Substitutions in a minibinder against a peptidoglycan ligase

The target was UDP-N-acetylmuramoyl-tripeptide--D-alanyl-D-alanine ligase from Anaerococcus.

Target sequence: MKNISLIKKIEYEDDLSKPYPVTFNIDIGYDKAKARSIFNEIKEQSLLAQDILNLGNNSFTIHIPLTNIPKITKILLKYKFNFYGIYVVYDNYLEMKEVEDE

Starting binder: NEDEDEDEDDDYEVVPEIEVEEEEDKKEKGKKKYIVDVFLDIYKKNEDGKYILIWRIFLMRKIAYNPKKLKKAIEKARKLFQ

Modelled complex:
């Protein structure tokens, strides 16, 4: 068992509508058309903060408020991708920003 | 609705969960702190029709140092995933 820490540096009292670049670690493989269909479903449900999709072989990155993560996860599971985790690369950027602010 | 056979999303439930633990505050003897953890629990329906927890994803943690702040942390966590 491995817990995947997604968002340790984000406080509850931050703006709940603030979007983050959330990466869903799934095995997209060669089926990028299916990944685009999923993105369109997410967009039609008005879950996106930006109309931006970054696809890798094992990554599906979209810009969403953190409150939308459960709904997005359920949509991804519906399409039967193997699901390996969720993370926000922003945590690394946030650490660099804190240094620069000083 | 034969198209729904390909959609097995009814086999999954994705549930935010909040867990609270008390610990002694190492910095202030005799004081307690509260650890509020938020998880995303993923259940899958098995062939017997029962939902089985297959995955737990740790999303975030907040530490509260008194019961008033604990209550607020729990309220905020619930709103985050409403």
């Amino acid at each position: 068992m491995k817990n995947i820490s997604l968002i340790k540096k984000i406080e509850y009292e931050d703006d709940l509508s603030k979007p983050y670049p959330v990466t869903f670690n799934i095995d997209i493989g060669y089926d990028k058309a299916k990944a685009r269909s999923i993105f369109n479903e997410i967009k039609e449900q008005s879950l996106l903060a930006q109309d931006i999709l970054n696809l890798g072989n094992n990554s599906f990155t979209i810009h969403i408020p953190l409150t939308n993560i459960p709904k997005i996860t359920k949509i991804l599971l519906k399409y039967k991708f193997n699901f390996y985790g969720i993370y926000v690369v922003y945590d690394n950027y946030l650490e660099m920003k804190e240094v620069e602010d000083e | 609705n034969e198209d729904e056979d390909e959609d097995e999303d009814d086999d999954y439930e994705v549930v935010p969960e909040i867990e609270v633990e008390e610990e002694e505050d190492k910095k202030e003897k005799g004081k307690k702190k509260y650890i509020v953890d938020v998880f995303l629990d993923i259940y899958k329906k098995n062939e017997d029709g029962k939902y089985i927890l297959i995955w737990r994803i740790f999303l975030m943690r907040k530490i509260a140092y008194n019961p008033k702040k604990l209550k607020k942390a729990i309220e905020k966590a619930r709103k985050l995933f409403q």

All structures and effects on binding below were computed, and should be read as plausible estimates rather than measurements.

The binder mutant L59Y/M60P/K62T was predicted to be harmful compared with the starting design, which served as the reference. Binder Met60 had rested against target Ile7 and Tyr12, and binder Lys62 against the same tyrosine, but the mutant could not be placed reliably. Proline may have disrupted the third strand, which carried all three substitutions.

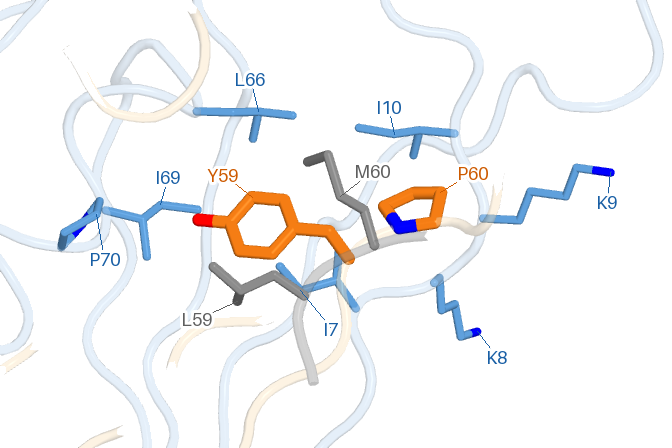
M60P and L59Y near target Ile7, Lys8 and Leu66, with old side chains gray, new ones orange and target residues blue. Each close-up shows one of several predicted models, with close polar atoms joined by dashes; the text goes by what most predictions agree on, which may be fewer bonds.

F58W/A77S was predicted to be harmless, without improving on the reference. As the binder shifted, its ring at position 58 moved from target Lys8 to Ile4 and its backbone hydrogen-bonded to target Ser5. Binder Leu80 left target Leu16, perhaps offsetting these gains.

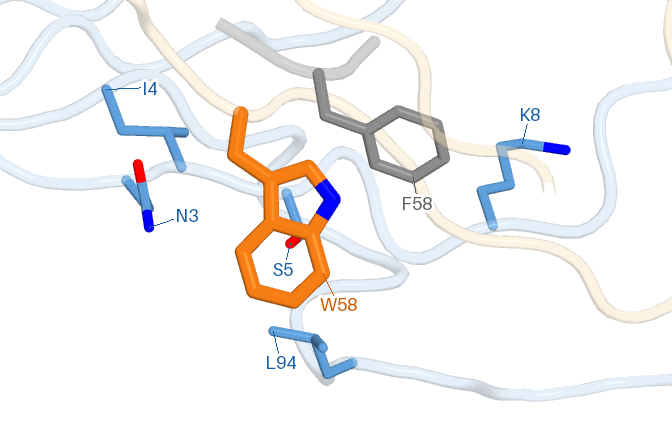
F58W near target Ile4, Ser5 and Lys8.

For V14Y/M60A the predicted effect was harmful, with no dependable binding arrangement. Val14, on the binder's first strand, had fitted against Pro70, Thr73 and Lys74 of a target helix. Tyrosine may have been too bulky there, or alanine too short to replace the methionine.

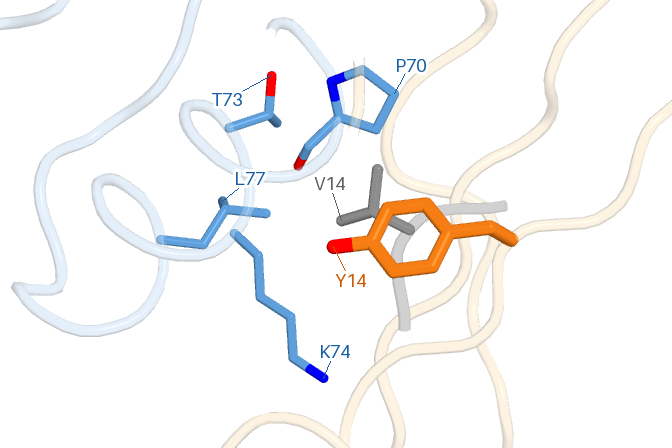
V14Y, overlaid on the earlier pose, beside target Pro70, Thr73 and Lys74.

V14N/R56H was also predicted to be harmful and left the binder's placement uncertain. Since binder Arg56 had made no lasting contact, the likelier cause was a polar amide replacing valine against the target helix.

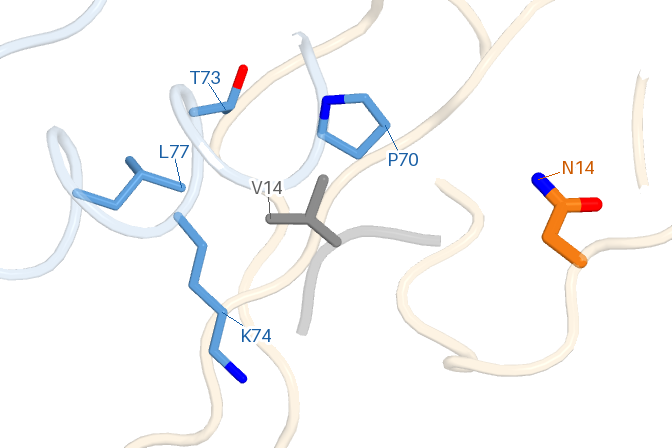
V14N, overlaid on the earlier pose, beside target Pro70, Thr73 and Lys74.

F58D/K76V came out neutral in the prediction and was not kept. Binder residue 58 lost its packing against target Lys8, while in a shifted pose Val76 and Leu80 of the binder helix reached target Ile10 and Leu66, respectively.

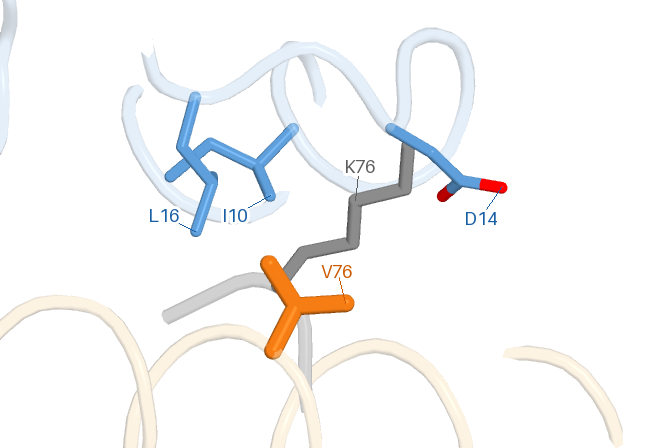
K76V near target Ile10, Asp14 and Leu16, with the old binder overlaid on the new pose.

K27E/M60F/P67K was predicted to be harmless, and the reference stood. Binder Phe60 only grazed target Ile7 and Tyr12, where methionine had packed, and the other two positions made no lasting contact.

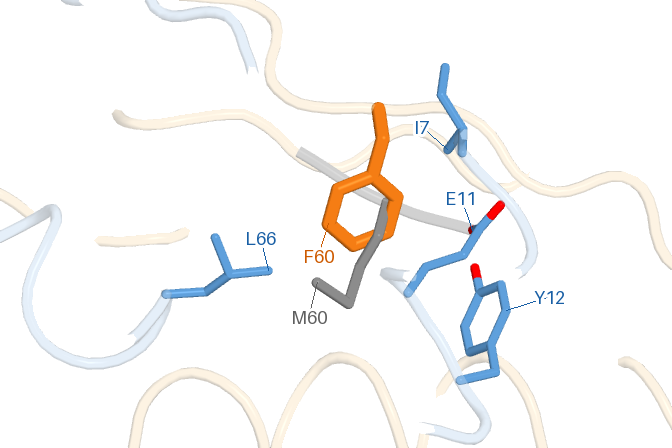
M60F near target Ile7 and Tyr12.

K62I/K69Q/K76N was predicted to be helpful and became the reference. Binder Ile62 kept the contact with target Tyr12 and added target Ile10. On the binder helix, where neither lysine had engaged, Gln69 packed against and hydrogen-bonded to target Tyr12. Binder Asn76 bonded to the backbone of target Tyr12 and Asp14 and lay against target Leu16. Together the substitutions apparently gave a closer fit to this target loop.

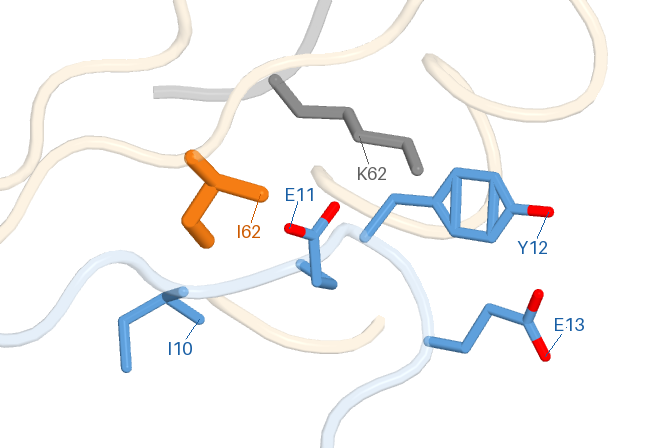
K62I beside target Ile10 and Tyr12.

A harmful effect was predicted for Y12W/L80N. Binder Trp12 met target Leu77 as tyrosine had, but binder Asn80 kept only target Thr67, losing Pro70. Binder Asn76 also lost its bond to target Asp14. New hydrogen bonds elsewhere did not compensate, suggesting that nonpolar packing at binder position 80 mattered.

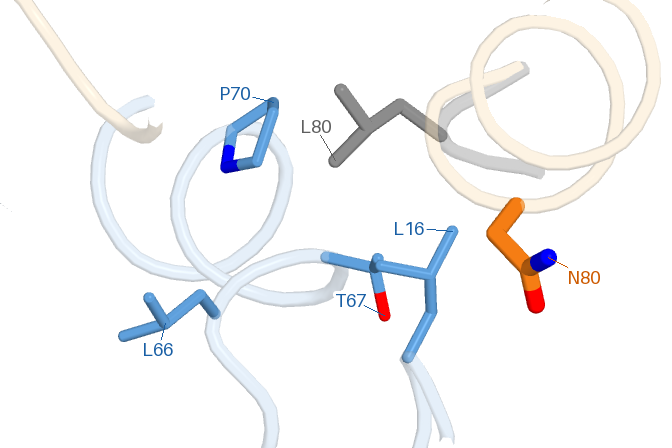
L80N near target Thr67 and Pro70.

D9E/M60F, predicted to be helpful, was carried forward. Binder Glu9 brushed target Lys74 and Lys78, and binder Phe60 took over methionine's contacts with target Ile10 and Leu16. M60F had earlier been part of a neutral mutant, but had then faced target Ile7 and Tyr12. Its new neighbors may have suited a ring better, although the longer acid at binder position 9 could also have contributed.

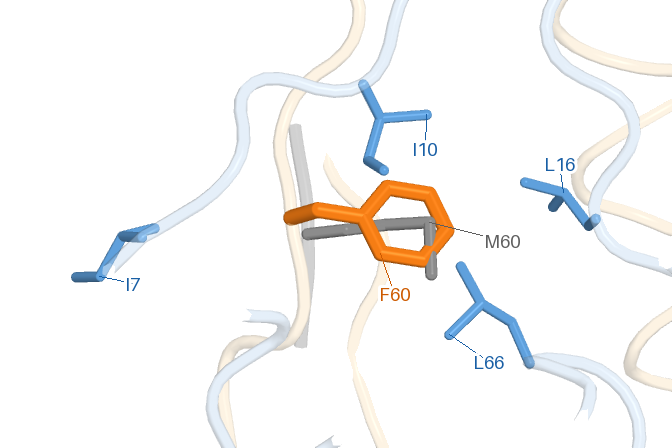
M60F beside target Ile10 and Leu16.

K50E/W55K/F81E was likewise predicted to be helpful and replaced the reference. The contacts did not explain why: binder residue 55 skimmed target Phe83 before and after, and the other two had no steady partner.

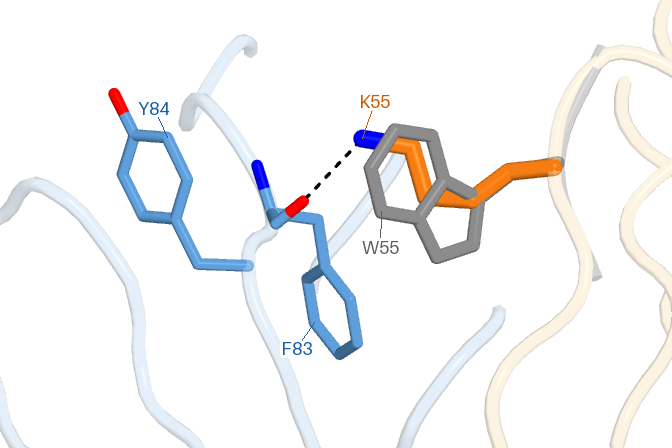
W55K near target Phe83 and Tyr84.

K55V/A73W/N76F was predicted to be severely harmful. Both new rings reached target Leu16, but the binder shifted, its Phe60 leaving target Ile10 and Leu16 and its Ile62 leaving target Tyr12. The bulk on the helix probably displaced the strand, and phenylalanine could not supply asparagine's side-chain hydrogen bonds.

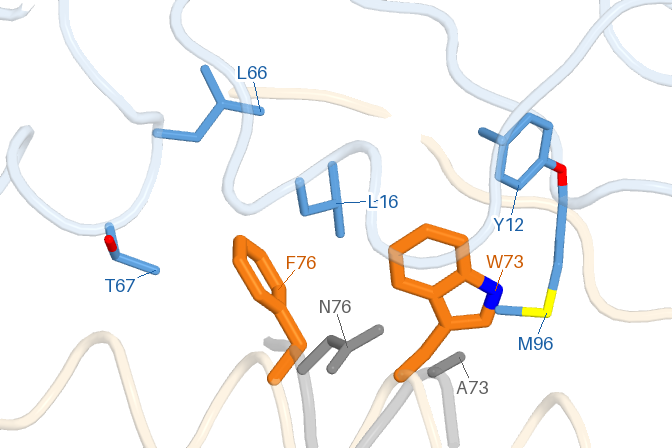
N76F and A73W near target Tyr12, Leu16 and Leu66, with the old binder overlaid on the new pose.

The charge reversals E17R/K27D/D48K were predicted to be harmless and were not retained. None of these binder positions engaged the target with either charge.

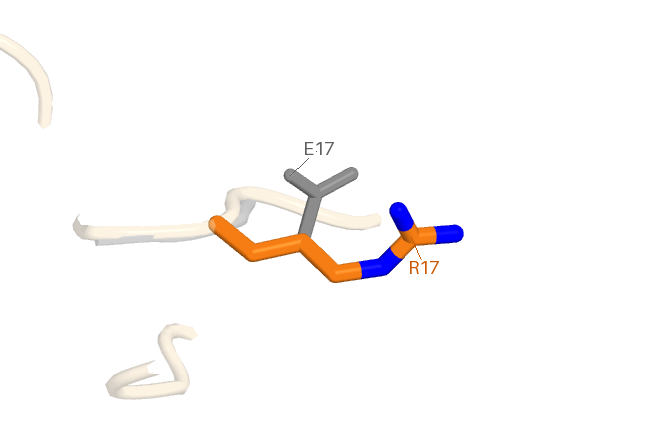
E17R, with no target residue close enough to draw.

The prediction for E6Y/I57F/L80F was harmful, despite added contacts. Binder Tyr6 reached target Lys78 and Tyr79, and binder Phe57 added target Tyr84 to isoleucine's partners, Phe83, Gly85 and Ile86. Binder Phe80 exchanged target Leu16 for Ile69 and Pro70. That exchange may have been costly, but the contacts gave no clear explanation.

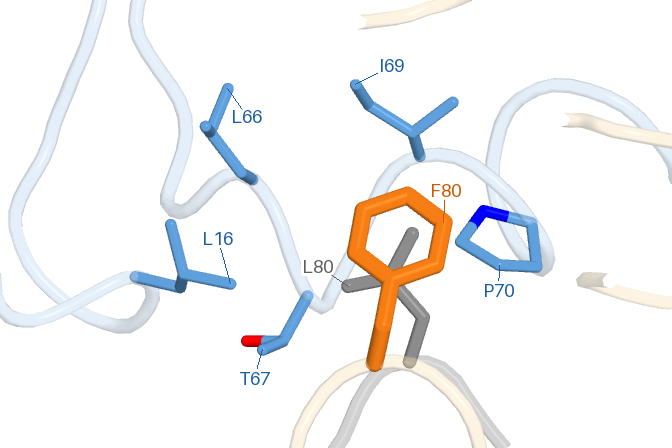
L80F among target Leu16, Leu66, Thr67, Ile69 and Pro70.

Y51F/P67K made no appreciable predicted difference, leaving the reference unchanged. Neither binder position held a target contact before or after.

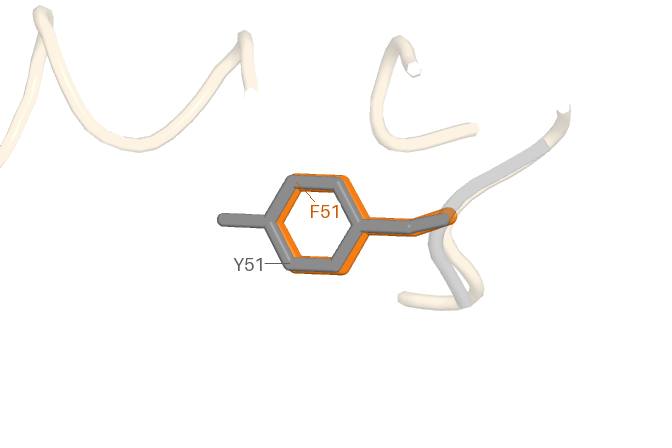
Y51F, with no target residue close enough to draw.

Restoring three starting residues with E9D/K55W/Q69K was predicted to be very harmful. Binder Lys69 still lay against target Tyr12, binder Trp55 grazed target Tyr84, and binder Leu80 traded target Thr67 for Pro70. These modest changes did not account for so large an effect, though each reversal undid part of an earlier helpful mutant.

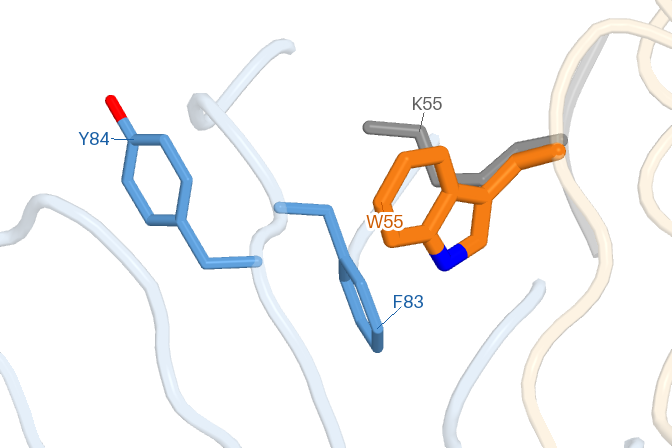
K55W near target Phe83 and Tyr84.

Q69W/N76K/L80F was predicted to be strongly harmful. All three positions kept their partners, and binder Trp69 added target Val99. However, the binder moved, separating its Leu59 from target Ile69 and Ile86 and its Phe60 from target Leu16. Larger helix residues again seemed to cost the strand its packing.

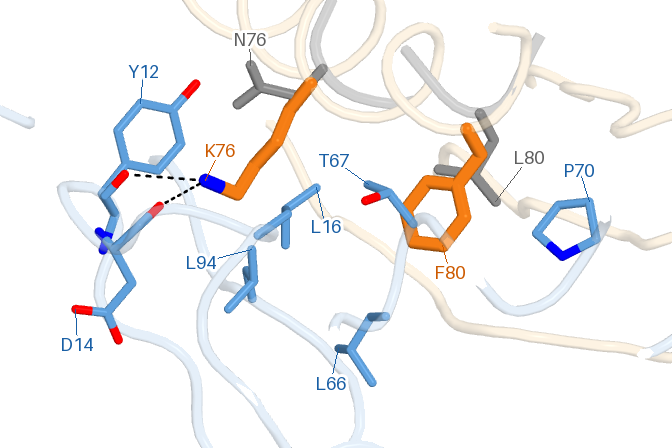
N76K and L80F near target Tyr12, Asp14, Leu16 and Leu66, with the old binder overlaid on the new pose.

F60L/N76K, too, was markedly harmful in the prediction. Binder Lys76 preserved the hydrogen bonds to the target backbone, but binder Leu60 made only glancing contact with target Leu16, and binder Ile62 lost target Ile10 and Tyr12. The smaller leucine, the longer lysine or both may have loosened this cluster.

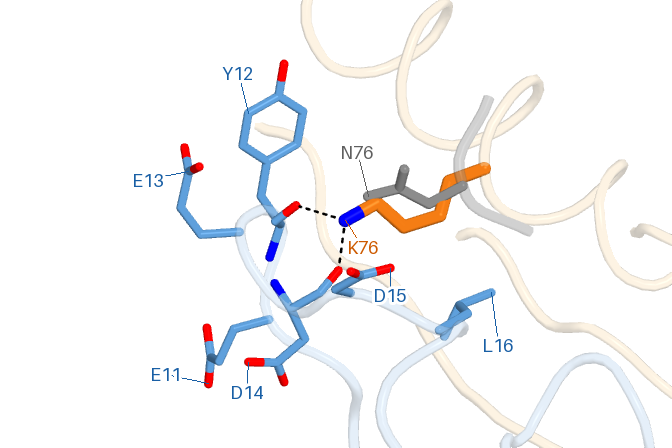
N76K beside target Tyr12, Asp14 and Leu16.

The best design overall was D9E/K50E/W55K/M60F/K62I/K69Q/K76N/F81E, which had a confidently modelled interface and was predicted to be far better than the start.

Its sequence: NEDEDEDEEDDYEVVPEIEVEEEEDKKEKGKKKYIVDVFLDIYKKNEDGEYILIKRIFLFRIIAYNPKQLKKAIENARKLEQ

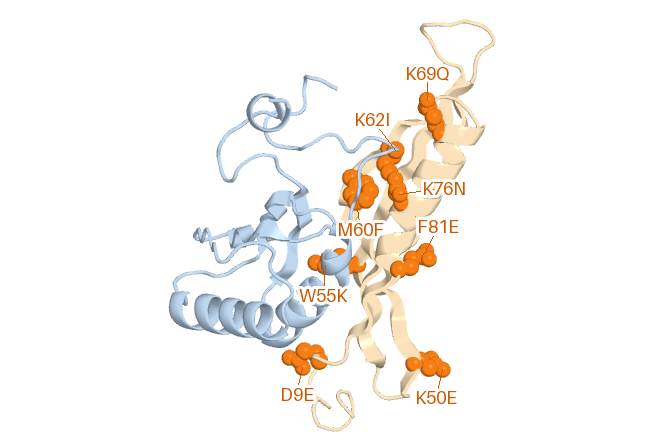
The final complex, with the target pale blue, the binder pale orange and substituted side chains as orange spheres.

The predictions favored a binder that covered the target's helix from Pro70 to Leu77 with nonpolar side chains, supplied by binder Tyr12, Val14, Pro16, Leu40 and Ile42, while binder Ile57 and Leu59 met the target strand around Ile86. Against the target loop from Ile10 to Leu16, they favored an aromatic ring at binder position 60, a branched aliphatic residue at 62, neutral amides at 69 and 76, alanine at 73 and leucine at 80. Because substitutions came in groups, each individual preference remained an inference.

The predictions disfavored mutants with proline in the third strand, tyrosine or asparagine at binder position 14, asparagine at 80, or large rings on the contacting face of the binder helix. Charge changes away from the interface were tolerated, whereas extra contacts did not pay when the binder's strand lost its packing against the target loop.